Side-chain changes in a nanobody against a nuclear transport factor 2 family protein

Our target is a nuclear transport factor 2 family protein from Actinomycetota, possibly one domain of it: MEEEIIASYIGFWDARFAANSGTPNPDDPALREVATGEQLETVINETRANLEQGLAFRPADDPANIQQVTVIEVDGDRAVVQECVVTDGVIVRRDSGQIVNDEVATHNVRGELLLVDGVWRVSLARLVQRWEGVAGCALAS

Our starting binder is this nanobody, numbered sequentially along its chain: QVQLVESGGGLVQVGGSLRLSCVVSGSVSSIRTMGWYRQAPGKRREMVADISSTGYTDYAGSVKGRFTISRDNAKKTSYLQMNNVKPEDTGVYYCRLGYRQAYWGQGTQVTVSS

Here is the predicted structure of the unmutated complex.
Amino acid sequence: MEEEIIASYIGFWDARFAANSGTPNPDDPALREVATGEQLETVINETRANLEQGLAFRPADDPANIQQVTVIEVDGDRAVVQECVVTDGVIVRRDSGQIVNDEVATHNVRGELLLVDGVWRVSLARLVQRWEGVAGCALAS
Amino acid sequence: QVQLVESGGGLVQVGGSLRLSCVVSGSVSSIRTMGWYRQAPGKRREMVADISSTGYTDYAGSVKGRFTISRDNAKKTSYLQMNNVKPEDTGVYYCRLGYRQAYWGQGTQVTVSS
């Protein structure tokens, strides 16, 4: 159960990144498989905005690969996770590859998931705390 | 434990073709993105191709039109078909699973000779 919740939470962020890579696709069916409710609307709107603004995501050349996800509550068809992650993906202009944003930060994120048709889907992700650089996950103790 | 094992590397003539495979073992969700990266001596590891769980692909400009990434979710396998290879395609090719919790293979050498 907790392994499935963590896998679905991480899968949402992978699918979001993929949907916004190359040519952003707000209609990517993978998004509806990993998100629901408010978070689905948010990720679709974000992806549409990136497409319309000519922006895309690109992975960092040397990613930190720091991510910690803990299930902090499970109550029937609802779950809450706490994530600490280094975000080092790059936003580029699609037409030129020009870097628009290459900021590296650490995010402390609270995620909420719902069990829908036997599949956990992210219903909300909100930023709890942000630090510049890679050091913020030391506070996960 | 999740493990990624690449295969299919080797020596290939300029203009030739080669197919790489990456098999994922262990407990992992099928919704994870898979990808291929490569590293030439003295250079950074660079993205070659990505494929989402639903089949959306992205390619580095230097390989677009020559390389094709595909996946078989039932077999937990990704493939990189390399056609019309060039000397600059030489390097160690690594498969990747995921972005936020990324797993890497050990790498497989591809060498393009004239």
């Amino acid at each position: 159960m907790e392994e499935e919740i963590i896998a679905s939470y991480i899968g949402f962020w992978d699918a979001r990144f993929a949907a916004n890579s190359g040519t952003p696709n707000p209609d990517d069916p993978a998004l509806r498989e990993v998100a629901t409710g408010e978070q689905l609307e948010t990720v679709i709107n974000e992806t549409r905005a990136n497409l319309e603004q000519g922006l895309a995501f690109r992975p960092a050349d040397d990613p930190a690969n720091i991510q910690q996800v803990t299930v902090i509550e499970v109550d029937g068809d609802r779950a809450v996770v706490q994530e600490c992650v280094v975000t080092d993906g790059v936003i580029v202009r699609r037409d030129s590859g020009q870097i628009v944003n290459d900021e590296v930060a650490t995010h402390n994120v609270r995620g909420e998931l719902l069990l829908v048709d036997g599949v956990w889907r992210v219903s909300l992700a909100r930023l709890v705390q942000r630090w510049e650089g890679v050091a913020g996950c030391a506070l996960a103790s | 434990q999740v493990q990624l094992v690449e295969s299919g590397g080797g020596l290939v003539q300029v203009g030739g073709s080669l197919r790489l495979s990456c098999v994922v073992s262990g407990s992992v969700s099928s919704i994870r993105t898979m990808g291929w990266y490569r590293q030439a001596p003295g250079k950074r590891r660079e993205m070659v191709a990505d494929i989402s769980s639903t089949g959306y692909t992205d390619y580095a400009g230097s390989v677009k039109g020559r390389f094709t990434i595909s996946r078989d979710n039932a077999k937990k396998t990704s493939y990189l078909q390399m056609n019309n290879v060039k000397p600059e395609d030489t390097g160690v090719y690594y498969c990747r699973l995921g972005y936020r919790q990324a797993y890497w293979g050990q790498g497989t050498q591809v060498t393009v000779s004239s």

All the structures and effects here come from computation, not from experiment.

We begin with two changes to the binder, isoleucine 31 to tyrosine and arginine 100 to tryptophan. Ile31 rests on the target's Gly11. Arg100, in CDR3, lies against the target's Trp13, Gln67 and Val85, makes a backbone hydrogen bond to Asp14 and forms a salt bridge with Glu83. When these changes are introduced, predicted binding weakens. The variant has no reliable position on the target. Losing the charge that pairs with Glu83 is a plausible cause, though the tyrosine may contribute. The starting design remains our parent, the design we build on.

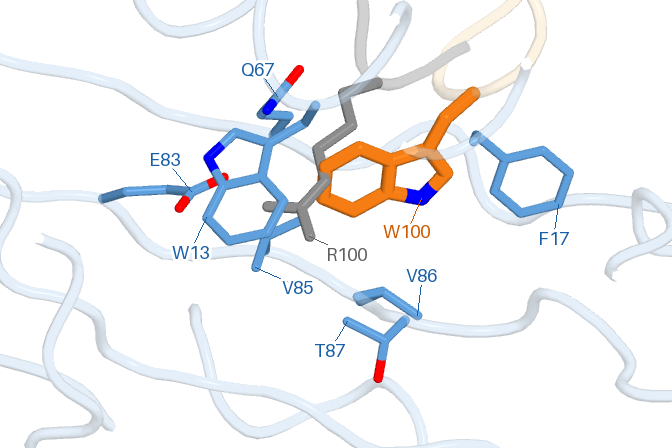
Arginine 100 to tryptophan, with the old side chain gray, the new one orange, and target residues including Trp13, Glu83 and Val85 blue. These views use one predicted model apiece and draw its polar contacts as dashes; the text follows the consensus of the predictions, so the two can differ.

Next come arginine 32 to glycine and glutamine 101 to histidine. Arg32, in CDR1, forms a salt bridge with the target's Asp14, while Gln101, in CDR3, only grazes the target's Ile10 and Gln67. Taken together, these changes appear to disfavor binding in the prediction, so we keep the parent. No dependable complex emerges, but glycine may give up the Asp14 contact without offering anything in return.

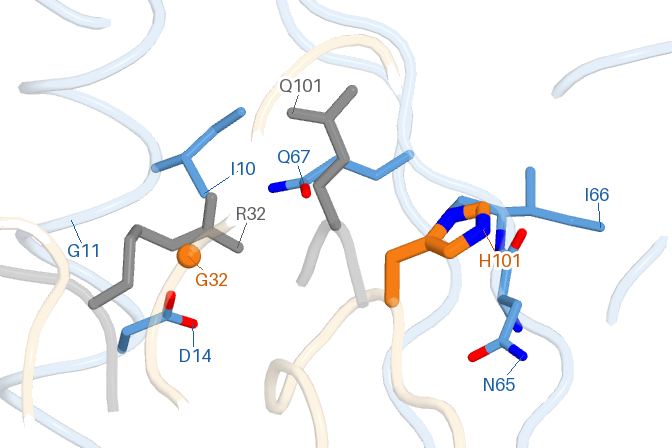
Arginine 32 to glycine and glutamine 101 to histidine, near target Ile10, Asp14 and Gln67.

At the same positions, with the same contacts at stake, we try arginine 32 to threonine and glutamine 101 to valine. This variant gains a great deal of predicted affinity and becomes the parent. Thr32 touches and hydrogen bonds to the target's Asp14, and Val101 settles against its Asn65 and Gln67. In the binder's framework, Arg45 takes over Arg44's salt bridge to target Asp61, Arg44 bonds to the backbone of target Gly97, and Trp104 meets target Pro59. The compact side chains may let the nanobody seat better, but we cannot credit either alone.

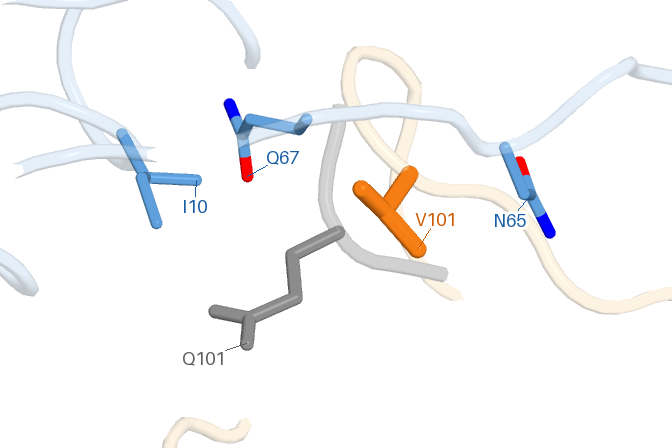
Glutamine 101 to valine, beside target Ile10, Asn65 and Gln67.

Now consider aspartate 58 to asparagine and alanine 102 to leucine. Asp58, in CDR2, brushes the target's Ala18, Ser21 and Thr23, and Ala102 makes a backbone hydrogen bond to its Asn65. The variant is predicted to engage the target more strongly than the parent does, and both changes carry forward. Asn58 hydrogen bonds to target Asp28. Leu102 keeps the backbone bond and reaches target Pro59 and Pro63, while the binder's Thr33 meets target Asp14. A neutral amide probably suits an acidic neighbor, and leucine can cover nonpolar proline rings, though their separate shares are unknown.

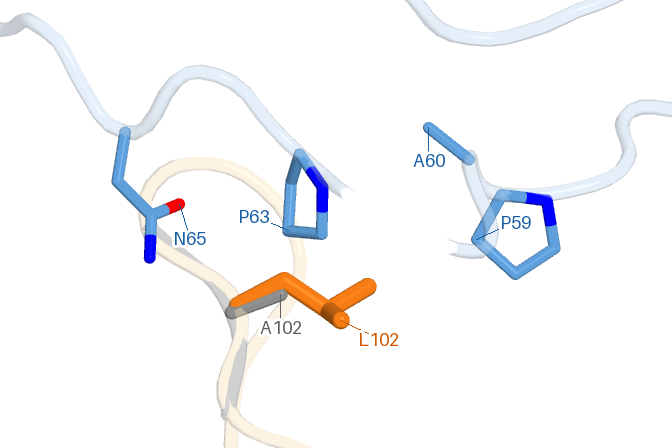
Alanine 102 to leucine, with target Pro59, Pro63 and Asn65.

Then we change valine 101 to glutamate, where the valine sits against the target's Asn65 and Gln67. With this change, the binder is expected to grip the target far worse, and we keep valine. The variant cannot be placed with confidence. A likely reason is the cost of partly burying a charge where a small nonpolar group fits.

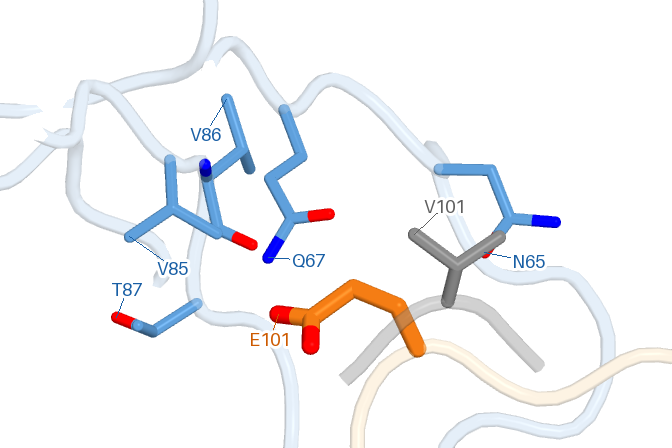
Valine 101 to glutamate, laid onto the parent's pose near target Asn65 and Gln67.

We turn to serine 52 to asparagine and tyrosine 99 to tryptophan. Ser52 just reaches the target's Ala30. Tyr99 nestles among the target's Asp14, Phe17, Ala18 and Pro59, with a backbone hydrogen bond to Asp14. The variant's affinity is estimated to be far lower than the parent's, so it is dropped. Its binding arrangement is uncertain. The larger ring may not fit the tyrosine's space, although asparagine could also be responsible.

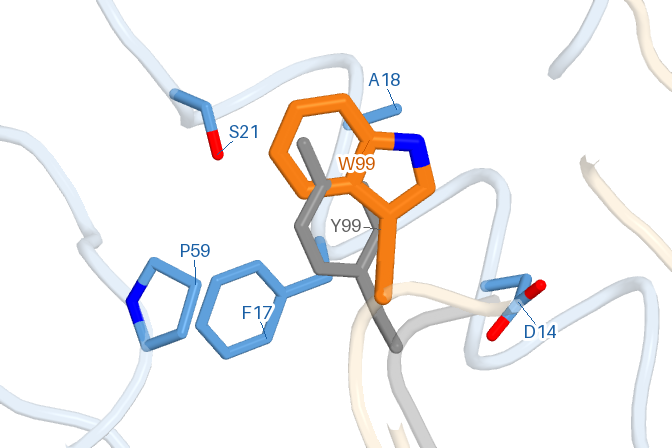
Tyrosine 99 to tryptophan, among target Asp14, Phe17, Ala18 and Pro59.

Our next pair is glycine 98 to phenylalanine and valine 101 to phenylalanine. Gly98 skims the target's Asp14, and Val101 leans on its Asn65 and Gln67. When both enter the parent, predicted binding is greatly weakened, and neither is kept. We get no trustworthy structure, but two added rings could well crowd a loop lying this close to the target.

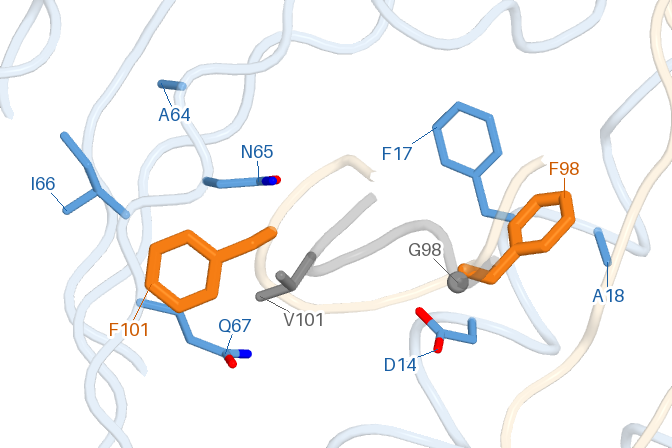
Glycine 98 and valine 101 to phenylalanine, laid onto the parent's pose near target Asp14, Asn65 and Gln67.

Staying in CDR3, we take tyrosine 99 to aspartate and leucine 102 to isoleucine. Tyr99 fills the site around the target's Asp14 and Phe17, while Leu102 covers its Pro59 and Pro63 and bonds to Asn65. Together, the changes appear to strongly disfavor modelled binding, and the parent stands. No convincing complex is found. Aspartate would trade aromatic packing for a negative charge beside Asp14, and isoleucine's earlier branch may fit the prolines less well.

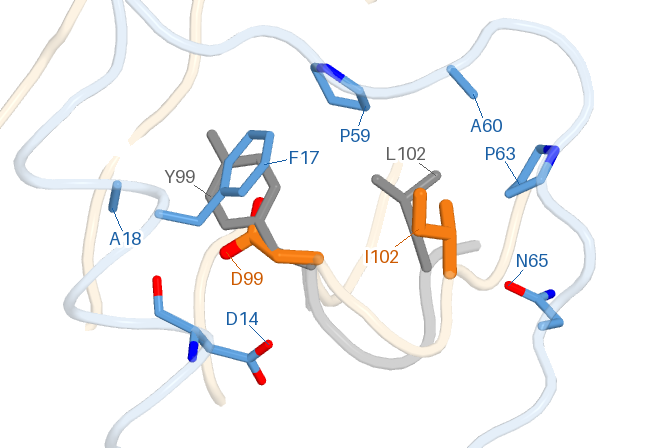
Tyrosine 99 to aspartate and leucine 102 to isoleucine, with target Asp14, Phe17, Pro59 and Pro63.

Next are threonine 54 to histidine and tyrosine 103 to histidine. In this parent, Thr54 of CDR2 touches and hydrogen bonds to the target's Glu33, and Tyr103 grazes its Asn65. The variant loses predicted affinity and is set aside. His54 hardly reaches Glu33, and His103 has no steady contact. The bridge to target Asp61 passes from the binder's Arg45 to Arg44, Thr33 leaves target Asp14, and Trp104 loses its bond to the backbone of target Ala60. This suggests that the whole nanobody shifts.

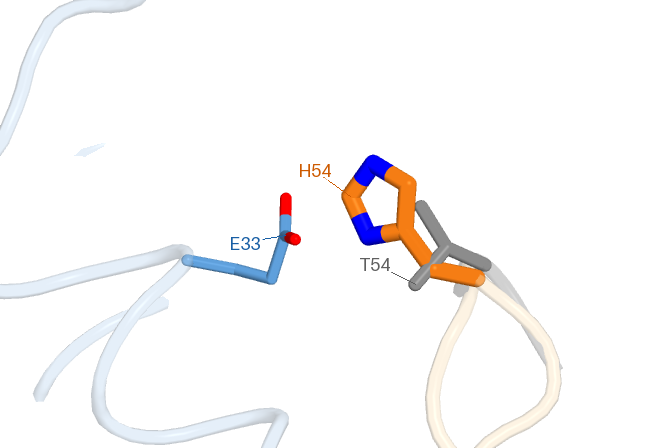
Threonine 54 to histidine, beside target Glu33.

Now we try serine 30 to valine and aspartate 50 to leucine. Ser30 lightly touches the target's Ala7, as Asp50 does its Ala18 and Ser21. The variant is computed to engage the target much less strongly than the parent, which we retain. Val30 does pack against Ala7, and Leu50 against Ala18. But the binder's Asn58 trades target Asp28 for the Ala18 backbone, Thr33 loses target Asp14, and Arg44 again replaces Arg45 at target Asp61. The local packing seems to come at the expense of better contacts elsewhere.

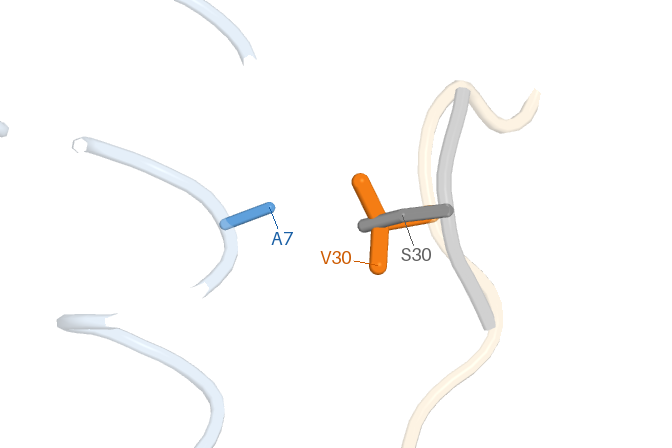
Serine 30 to valine, beside target Ala7.

We then change threonine 54 to leucine, replacing the residue that touches and hydrogen bonds to the target's Glu33. With leucine, the binder is predicted to grip the target better, and this becomes the parent. Leu54 lies against Glu33 without the hydrogen bond. The binder's Ile31 gains target Ala7, Ser8 and Gly11, while Thr32 and Tyr56 lose their packing on target Asp14 and Glu33, respectively. Leucine may fit along the glutamate's carbon chain better than threonine or histidine's rigid ring, helping CDR1 settle onto the target's helix.

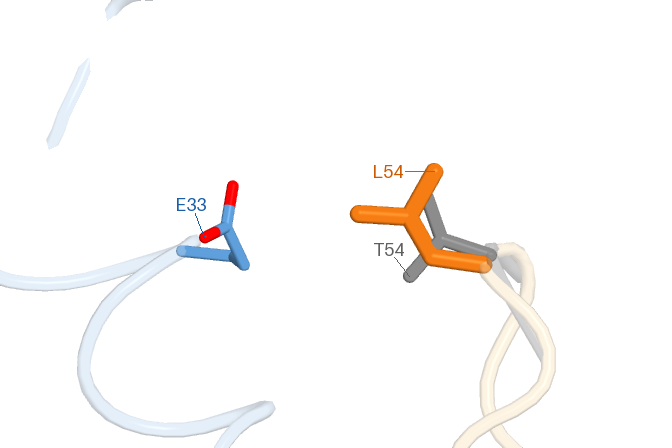
Threonine 54 to leucine, beside target Glu33.

Consider serine 52 to isoleucine with arginine 100 to histidine. Ser52 brushes the target's Ala30. Arg100 rests on its Trp13 and Val85, keeping the backbone bond to Asp14 and the bridge to Glu83. Affinity is estimated to be far below the parent's, so we leave both changes behind. The variant finds no clear placement. Histidine is short and mostly neutral, so it probably cannot replace the bridge, though isoleucine may also interfere.

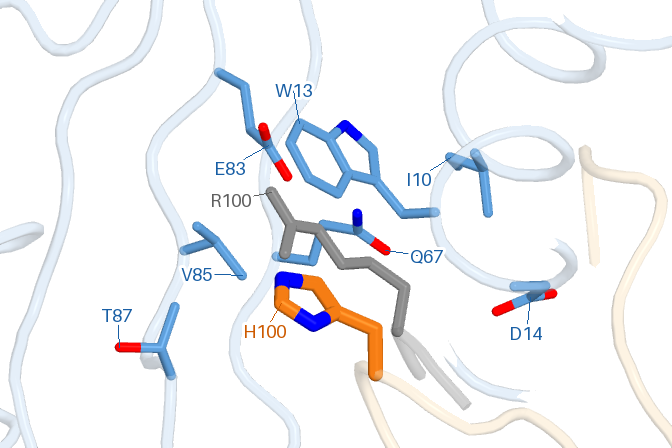
Arginine 100 to histidine, with target Trp13, Glu83 and Val85.

Another pairing is tyrosine 99 to arginine and valine 101 to leucine. Tyr99 contacts the target's Asp14, Phe17, Ala18 and Pro59, and Val101 its Asn65 and Gln67. When these are introduced, predicted binding weakens sharply, and the parent stays. Without a reliable structure, we can only suspect that arginine misses the ring's packing, despite the nearby acid, or that leucine is too long.

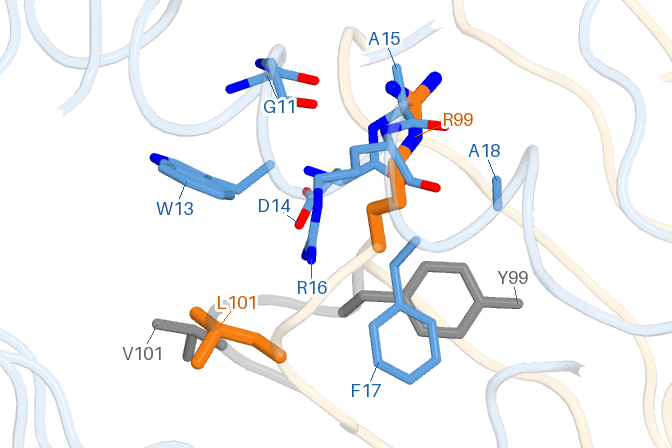
Tyrosine 99 to arginine and valine 101 to leucine, laid onto the parent's pose near target Trp13, Asp14 and Phe17.

We move to aspartate 50 to serine and arginine 100 to glycine. Asp50 skims the target's Ala18 and Ser21, while Arg100 holds its Trp13, Asp14, Glu83 and Val85. Taken together, they appear to heavily disfavor computed binding and are discarded. The complex is poorly defined. Glycine removes both charge and packing and may loosen the loop, though serine's part is not isolated.

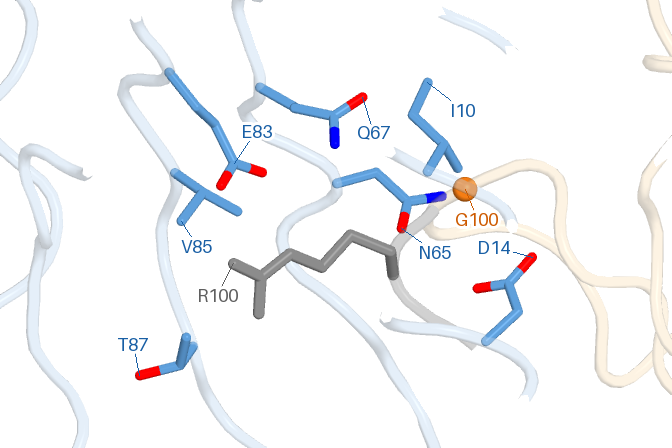
Arginine 100 to glycine, laid onto the parent's pose near target Asp14, Glu83 and Val85.

Now take asparagine 58 to aspartate and arginine 100 to valine. Asn58 here hydrogen bonds to the target's Asn25 and Asp28, and Arg100 has the contacts we just saw. This variant loses a great deal of predicted affinity and is not kept. Val100 touches target Trp13 and Gln67 but cannot bridge to Glu83, and Asp58 merely grazes target Ser21. The binder's Thr32 gains a bond to target Asp14, but Ile31 loses its helix contacts. Both changes make the binder more negative, which probably suits this acidic surface poorly.

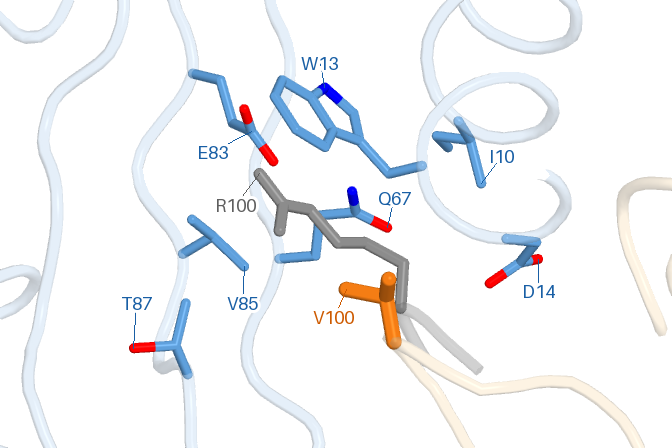
Arginine 100 to valine, with target Trp13, Gln67 and Glu83.

Then there is tyrosine 103 to threonine, at a position only lightly touching the target's Asn65. The variant is predicted to engage the target far less strongly than the parent, so tyrosine stays. Thr103 makes no lasting contact, the binder's Thr33 leaves target Asp14, and Arg45 loses its packing and bridge with target Asp61. The tyrosine's own contact does not explain so large a loss. Perhaps its ring supports the shape of CDR3.

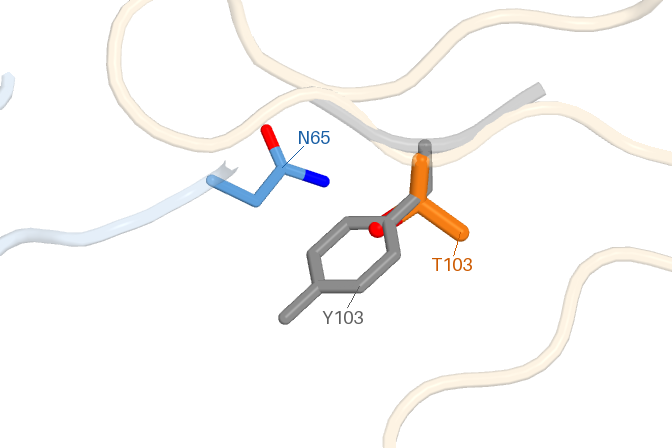
Tyrosine 103 to threonine, near target Asn65.

The best design, predicted to bind far better than the start and with a confidently modelled interface, carries Thr32, Leu54, Asn58, Val101 and Leu102: QVQLVESGGGLVQVGGSLRLSCVVSGSVSSITTMGWYRQAPGKRREMVADISSLGYTNYAGSVKGRFTISRDNAKKTSYLQMNNVKPEDTGVYYCRLGYRVLYWGQGTQVTVSS

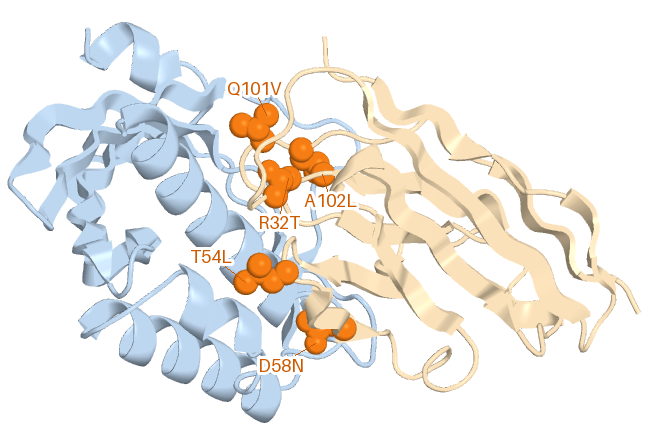
The whole final complex, with the target pale blue, the binder pale orange and the changed side chains as orange spheres.

So what does this target want? The predictions favor a closely fitted CDR3: tyrosine at binder position 99 against target Asp14, Phe17 and Pro59, arginine at 100 reaching past target Trp13 to Glu83, compact valine at 101 against target Asn65 and Gln67, leucine at 102 on target Pro63, and tyrosine retained at 103. Around that loop, they favor threonine at 32, nonpolar leucine at 54 against target Glu33, and a neutral amide at 58 for target Asn25 and Asp28. The binder's Ile31 and Thr33 rest on the target's first helix, while framework Arg45 and Trp104 hold the target's loop around Asp61.

The predictions argue against adding negative charge at binder positions 58, 99 or 101, enlarging 98, 99 or 101, replacing Arg100, or gaining peripheral packing at the cost of established contacts. Only the preferences at 54, 101 and 103 rest on single changes, so we should hold the others more loosely.